Side-chain replacements in a minibinder against the HicA toxin

A tyrosine on a loop stood out in the binding site on the target, a bacterial HicA family toxin from a type II toxin-antitoxin system. It shared the site with several lysines and a few hydrophobic side chains. The binder was a 92-residue minibinder that met this surface with two helices. All structures and binding effects described here were predicted by computation, and none was measured in a laboratory.

Target sequence: MAKIPAFSSKDLEKALHNLGFTVDKSKGKGGHYKAKCPAEIVLQPGQKSFIIIPHTKEIYENLRNKILKEVKNFRFTEEQFLEALKK

Starting binder sequence: HSPAETARLRAMMQEKRFEIRDLKEILKLRYEQLIDLIRMLKEAEESGEGDEAEIERLRRRIRNRKEDIREREEDLREAKRELAALERAFAQ

Co-folded model of the target and the binder:
């Protein structure tokens, strides 16, 4: 089983864009961005439509695990996410 | 409120509640990392190995993580204020 490599907030932004997420950068403060899922994804009841991209230089292991879980909740595979990170 | 405005306000409030939940989870994970860094610093100081460079790197990471936590706490407070404003608008 391949482990998710370390990645930056910029890497995450690009990966989510490559998977079809739309990144909302309208927030004027440097807190975080929201990446809205692709429109074709059918959401479950109570499921959020976005992933938060935190503005931090270091995304440590437990936060990376949270992000991977969220990406998989949108029906992407770990392999798809790894591929999106490499682009 | 028109039915369209009611639906829009409800959707905005729900999205903000999800955002607040996510920010709380992210902040919790940052507290966990800070606790780990503090433990690592204590162990390095107690070992007596005299690696001052490693101790200084740990102290620097701890300072940076504390500042990052303060910034994320402000993000959470702002999101809560935004939700409260939406709730007031909905009640009007």
């Amino acid at each position: 089983m391949a482990k998710i490599p370390a990645f930056s907030s910029k890497d995450l932004e690009k990966a989510l864009h490559n998977l079809g997420f739309t990144v909302d950068k309208s927030k004027g403060k440097g807190g975080h961005y929201k990446a809205k899922c692709p429109a074709e994804i059918v959401l479950q009841p109570g499921q959020k439509s976005f992933i938060i991209i935190p503005h931090t230089k270091e995304i440590y292991e437990n936060l990376r695990n949270k992000i991977l879980k969220e990406v998989k909740n949108f029906r992407f595979t770990e392999e798809q996410f790894l591929e999106a990170l490499k682009k | 409120h028109s039915p369209a405005e009611t639906a829009r306000l409800r959707a905005m409030m729900q999205e903000k509640r999800f955002e607040i939940r996510d920010l709380k989870e992210i902040l919790k994970l940052r507290y966990e990392q800070l606790i780990d860094l503090i433990r690592m610093l204590k162990e390095a100081e107690e070992s007596g190995e005299g690696d001052e460079a490693e101790i200084e790197r740990l102290r620097r990471r701890i300072r940076n993580r504390k500042e990052d936590i303060r910034e994320r706490e402000e993000d959470l407070r702002e999101a809560k204020r935004e939700l409260a404003a939406l709730e007031r608008a909905f009640a009007q």

Each mutant carried one replacement in the binder and was compared with the running best, which at first was the starting design.

Leu29 to Gln, in the first helix, scored far below the starting design. The leucine had rested against the target's Asn62, Leu63 and Lys66, and with glutamine the complex could no longer be modelled with confidence. A polar amide was probably a poor substitute for hydrophobic packing against this target helix.

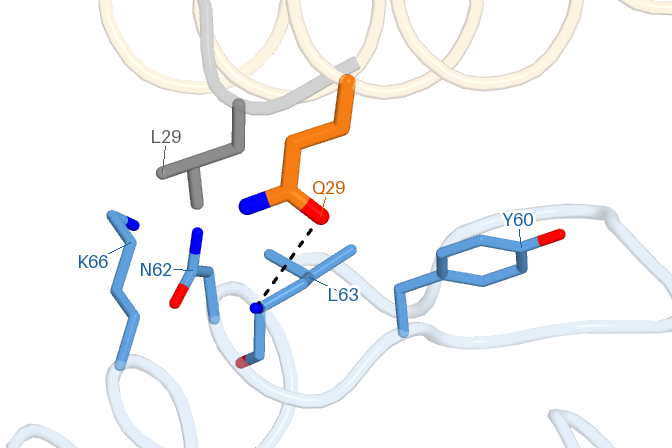
Leu29 to Gln beside target Tyr60, Asn62, Leu63 and Lys66, with the old side chain gray, the new one orange and target residues blue. The close-ups each come from a single predicted structure, whose polar contacts are dashed; the discussion ignores those that don't recur across predictions.

Asp22 to Glu, also in the first helix, scored level with the running best. Both acids formed salt bridges with the target's Lys48 and Lys66, touched its Ile52 and sat near the like charge of its Glu70. The position apparently had room for an extra methylene when the charge was preserved. Aspartate stayed.

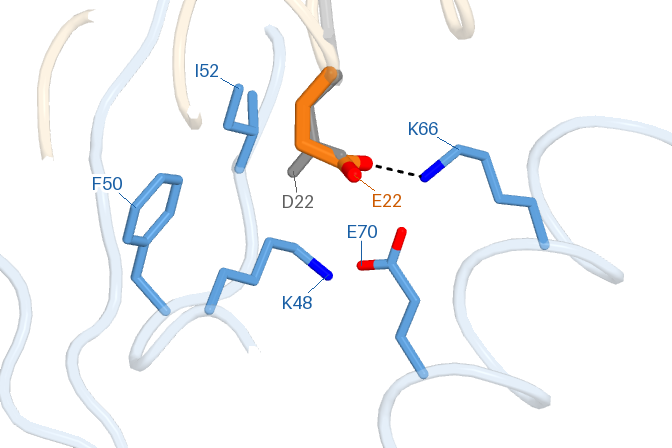
Asp22 to Glu among target Lys48, Ile52, Lys66 and Glu70.

With Gln33 to Arg, further along that helix, the mutant scored below the running best. Glutamine had lain against the target's Tyr60, and arginine kept that contact while adding a salt bridge to its Glu58. The contacts did not explain the decline, and the replacement was dropped.

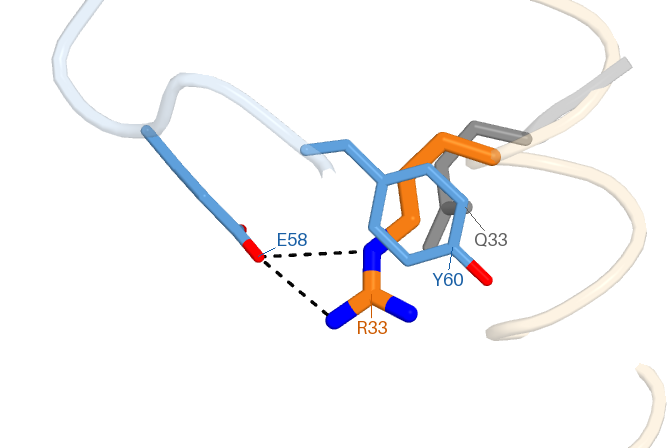
Gln33 to Arg next to target Glu58 and Tyr60.

Asp22 to Ile scored far below the running best, and no reliable placement on the target emerged. Isoleucine could not reproduce the aspartate's salt bridges to target Lys48 and Lys66, which suggested that a negative charge between these lysines helped to hold the binder in place.

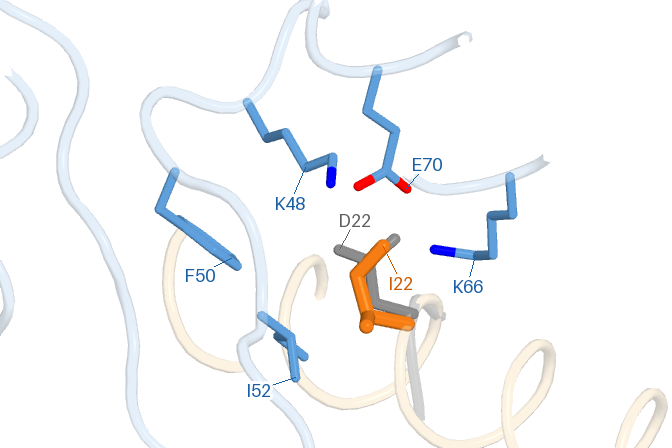
Asp22 to Ile, laid onto the earlier design's pose, with target Lys48, Ile52 and Lys66.

In the second helix, Arg65 to Val scored above the running best. Arginine had paired with the target's Glu58 and leaned on its Tyr60. Valine gave up the salt bridge but kept the tyrosine contact, and the binder's Arg72 gained packing against target Pro54. A compact hydrophobic side chain may have suited the ring better than a long, flexible, charged one. This mutant became the running best.

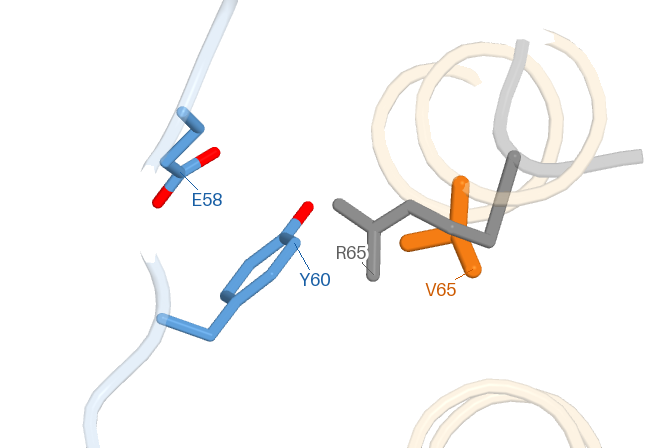
Arg65 to Val beside target Glu58 and Tyr60.

Arg30 to Tyr, in the first helix, produced a mutant that scored far above the Val65 design. In that design, arginine had touched target Tyr60 and hydrogen-bonded to the backbone of Glu58. The new tyrosine packed against both Tyr60 and Leu63 of the target and hydrogen-bonded to its Thr56. In the binder's second helix, Arg61 gained a salt bridge to target Glu58, while Asn64 and Glu67 came against target Lys57. The aromatic ring probably filled this partly hydrophobic spot more snugly. Tyr30 was carried forward with Val65.

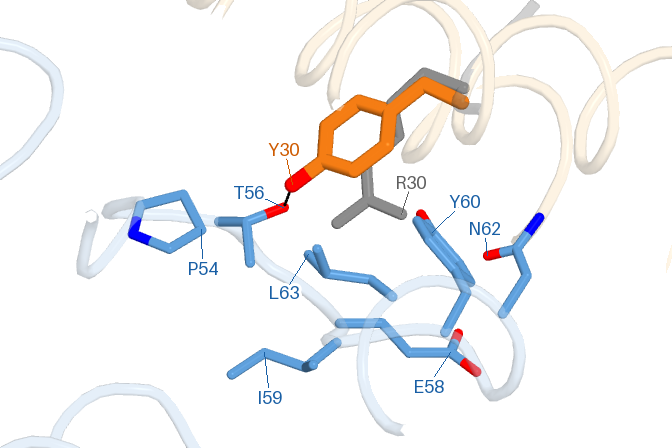
Arg30 to Tyr among target Thr56, Glu58, Tyr60 and Leu63.

Asp22 to Leu scored far below the new running best. Leucine made contact with the target's Lys48, Phe50 and Ile52, but the salt bridges to Lys48 and Lys66 were gone. Nearby, binder Glu15, Phe18 and Arg21 lost their links to target Lys36, Gln47 and Gly46, respectively. As with isoleucine, hydrophobic bulk seemed unable to stand in for the charge.

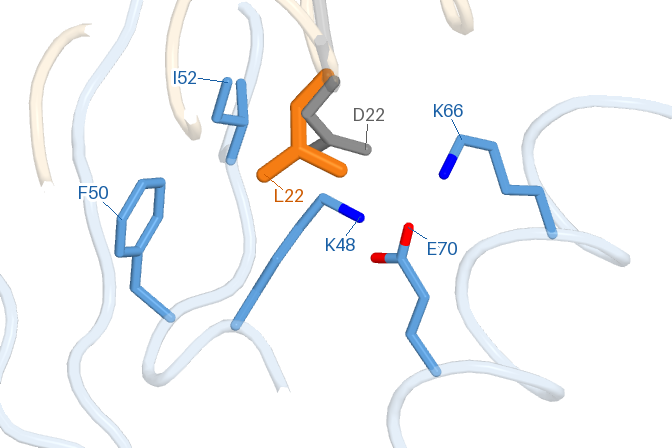
Asp22 to Leu with target Lys48, Phe50, Ile52 and Lys66.

The replacement Arg61 to Lys, in the second helix, made no appreciable difference. Lysine formed the same salt bridge with target Glu58, so either positive side chain appeared to serve, and arginine was retained.

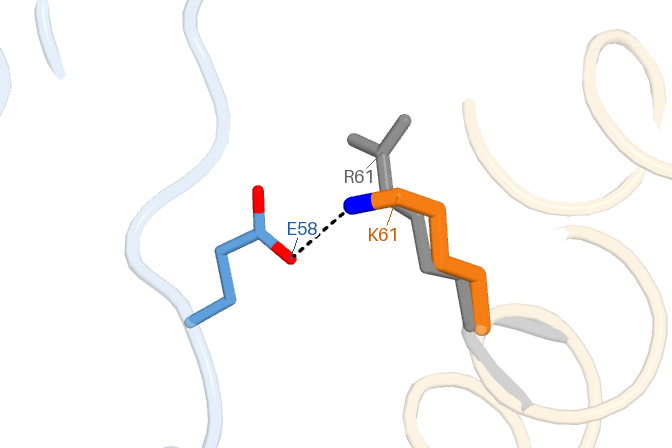
Arg61 to Lys facing target Glu58.

Ile26 to His, in the first helix, scored on a par with the running best. Isoleucine had touched only Ile52 of the target, whereas histidine also reached Pro54, Leu63 and Lys66. Elsewhere, the hydrogen bonds from binder Arg21 and Tyr30 to the target disappeared, as did the packing of binder Glu67. Gains and losses may have cancelled, and isoleucine remained.

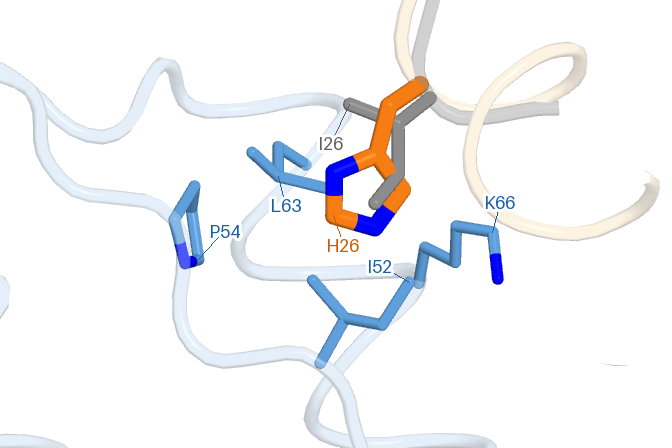
Ile26 to His among target Ile52, Pro54, Leu63 and Lys66.

The Phe18 to Gln mutant scored far below the running best. From the first helix, phenylalanine had spread its ring across the target's Gly46, Gln47 and Lys48 in a loop and Phe50 on the adjoining strand. With glutamine, the binder's position became uncertain. The broad, nonpolar face of the ring was likely an anchor that a slim amide could not supply.

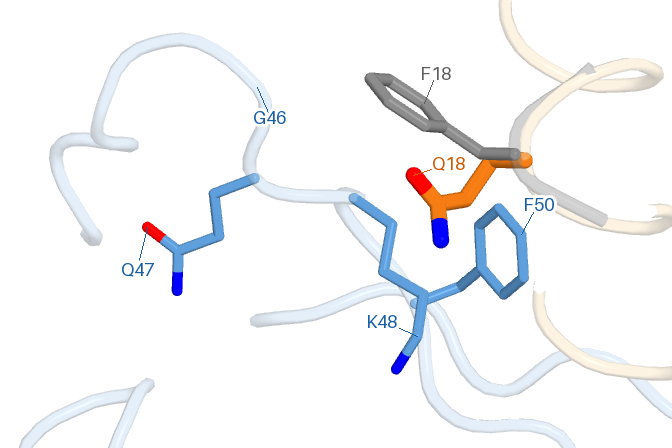
Phe18 to Gln, laid onto the earlier design's pose, with target Gly46, Gln47, Lys48 and Phe50.

Asn64 to Asp, in the second helix, scored about even with the running best and was not kept. Both side chains lay against target Lys57. The added negative charge made no salt bridge of its own, and the binder's Glu67 lost its salt bridge and packing with that lysine.

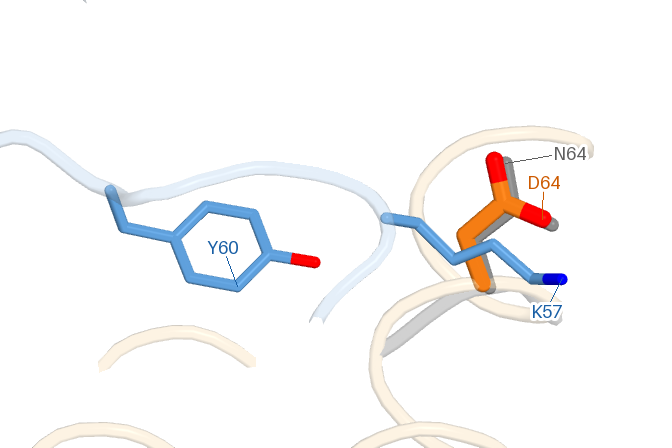
Asn64 to Asp near target Lys57 and Tyr60.

After Glu74 to Arg, the design scored much as before. Neither side chain at this second-helix position made lasting contact with the target, which probably explained why reversing the charge mattered so little. Glutamate stayed.

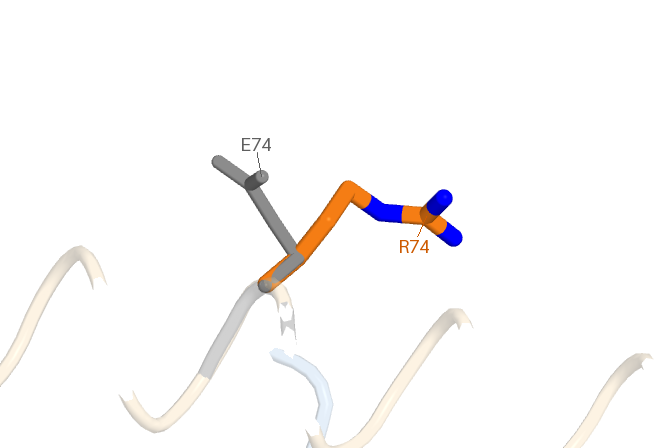
Glu74 to Arg, with no target residue close enough to be drawn.

Lys42 to Ala, in the first helix, scored level with the running best. The lysine had not engaged the target and neither did the alanine, so shortening the side chain took nothing from the interface. The running best was unchanged.

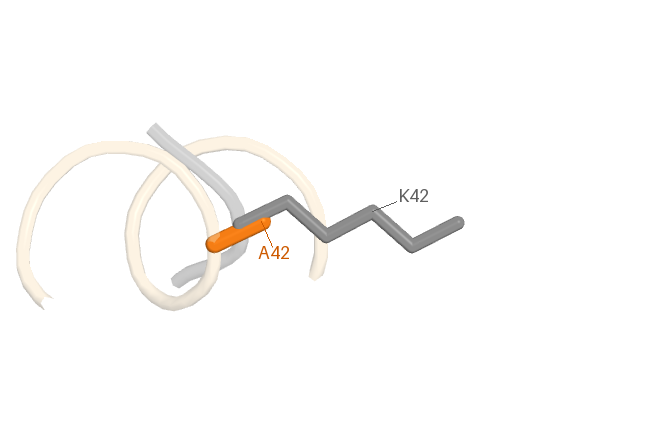
Lys42 to Ala, with no target residue near enough to appear.

For Glu82 to Asp, late in the second helix, the result was essentially a tie. Glutamate had only grazed the target's Lys27, and the shorter aspartate made no consistent contact. That marginal interaction seemed to contribute little, and the replacement was set aside.

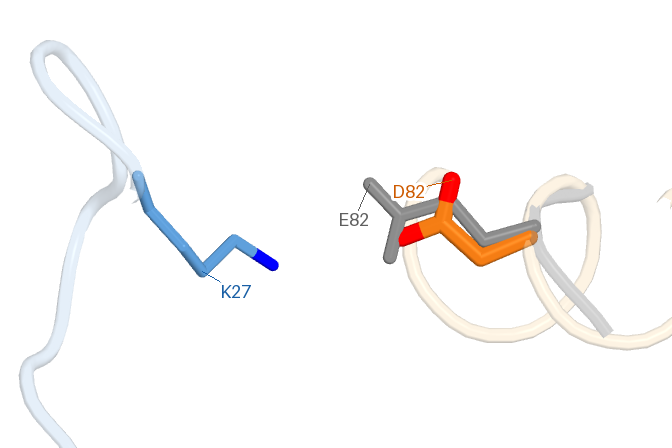
Glu82 to Asp near target Lys27.

Leu23 to Tyr, in the first helix, scored below the running best. Both residues sat against the target's His32 and Ile52, but with tyrosine the binder's Glu19 lost its hydrogen bond to that histidine, and binder Arg72 came off target Pro54. Binder Lys16 also no longer sat near the like charge of target Lys34, which was evidently not enough to compensate. The larger ring may have crowded a spot that leucine already fitted.

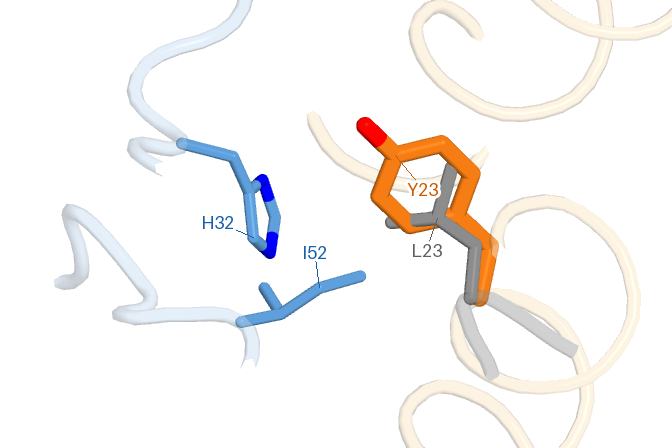
Leu23 to Tyr against target His32 and Ile52.

Arg72 to His, in the second helix, scored neither clearly above nor below the running best. Arginine had hydrogen-bonded to the target backbone at Gly31 and His55 and rested on Pro54, while histidine bonded to and touched only Gly31. Binder Asp75 gained a contact with target Gly30, but the hydrogen bonds of binder Arg21 and Tyr30 and the packing of Glu67 were lost. This rearrangement appeared to be tolerated, though arginine was retained.

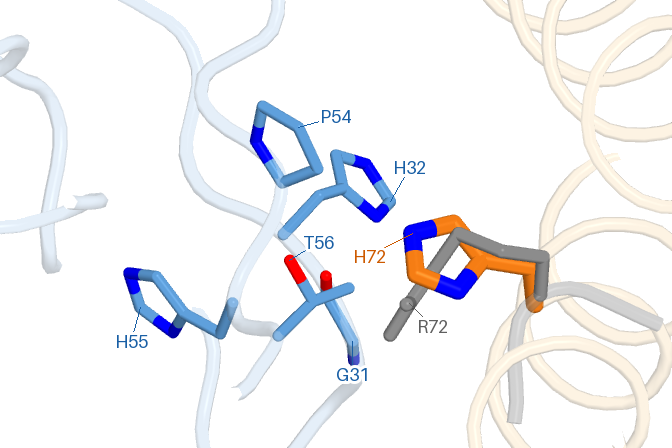
Arg72 to His with target Gly31, His32, Pro54 and His55.

Phe18 to Tyr scored about the same as the running best. Tyrosine covered the same target residues, Gly46, Gln47, Lys48 and Phe50. Taken with the glutamine mutant, this suggested that the aromatic ring was what counted and that a hydroxyl added little. Phenylalanine stayed.

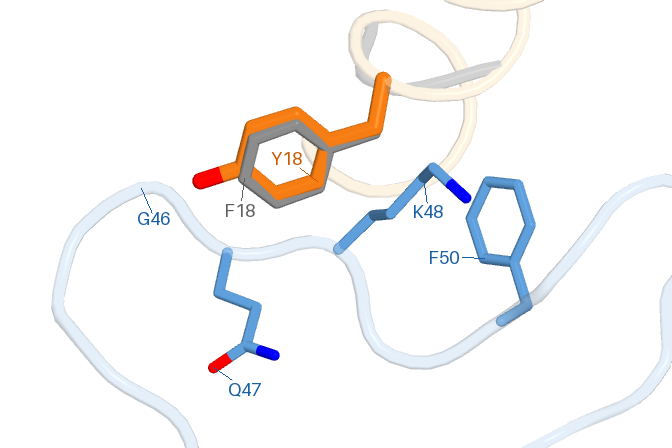
Phe18 to Tyr over target Gly46, Gln47, Lys48 and Phe50.

With Arg72 to Glu, the mutant scored on a par with the running best and was not adopted. Glutamate kept none of the arginine's contacts with target Gly31, Pro54 and His55, so these were probably dispensable. Binder Glu19 and Glu67 lost some packing, and Tyr30 again lost its hydrogen bond to target Thr56 at no evident cost. This hinted that the benefit of Tyr30 came more from its ring than from its hydroxyl.

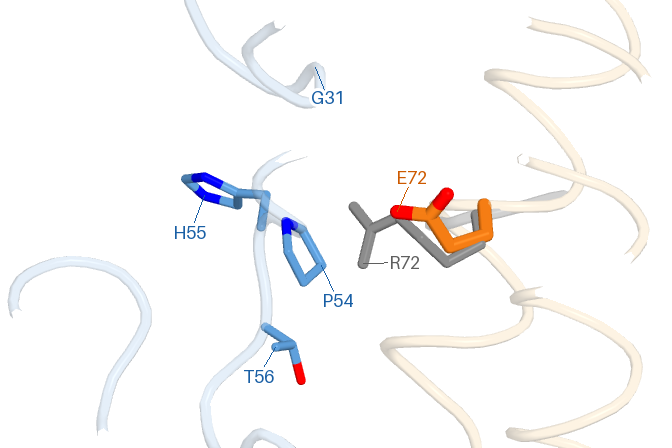
Arg72 to Glu near target Gly31, Pro54, His55 and Thr56.

Asn64 to Ile scored level with the running best. Isoleucine lay against target Lys57 as asparagine had. Around that lysine, binder Glu71 gained a salt bridge while binder Glu67 and Asp68 lost their packing. Position 64 thus seemed indifferent to amide, acid or hydrocarbon, and asparagine remained.

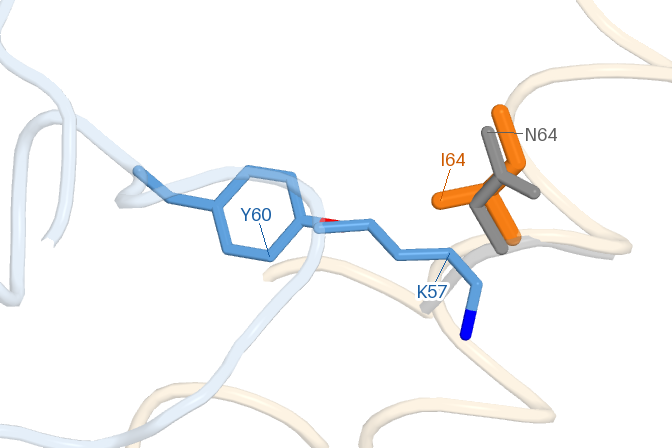
Asn64 to Ile beside target Lys57 and Tyr60.

The best design overall combined Arg65 to Val with Arg30 to Tyr. It scored far above the starting design, and its interface was predicted with confidence.

Final binder sequence: HSPAETARLRAMMQEKRFEIRDLKEILKLYYEQLIDLIRMLKEAEESGEGDEAEIERLRRRIRNVKEDIREREEDLREAKRELAALERAFAQ

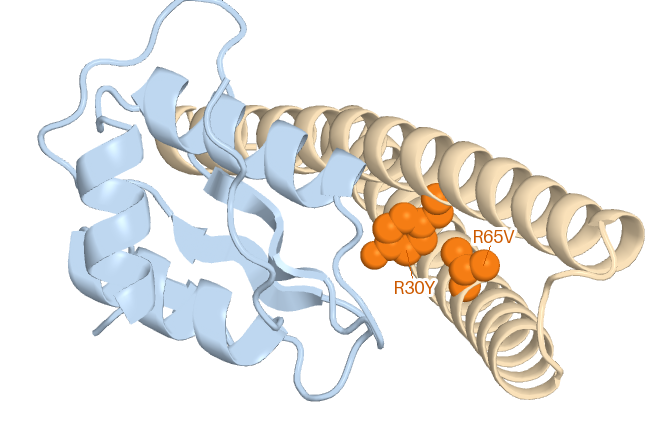
The whole final complex, with the target pale blue, the binder pale orange and the changed side chains, Tyr30 and Val65, as orange spheres.

Against this target, the predictions favored a first helix that combined hydrophobic packing with a well-placed acid. Binder position 18 called for an aromatic ring, Phe or Tyr, over the target's Gly46 to Lys48 loop and Phe50. Position 22 called for Asp or Glu between target Lys48 and Lys66. Leucine suited position 23, against target His32 and Ile52, and position 29, against the target helix bearing Leu63. Around the target's Tyr60, predicted binding improved most with tyrosine at binder position 30, and also with valine at 65. The binder's Glu15, Glu19, Glu25, Asp68 and Asp75 made further modelled salt bridges or hydrogen bonds, but their importance was not tested.

The predictions argued most strongly against glutamine at 18 or 29 and a hydrophobic residue at 22, and also against tyrosine at 23 and arginine at 33. Binder positions 26, 42, 61, 64, 72, 74 and 82 tolerated the replacements tried without gaining from them. Salt bridges were not equally valuable: the favored binder kept its acid between the target's Lys48 and Lys66, while near Tyr60 it gained from uncharged packing and not from extra pairing with the target's Glu58.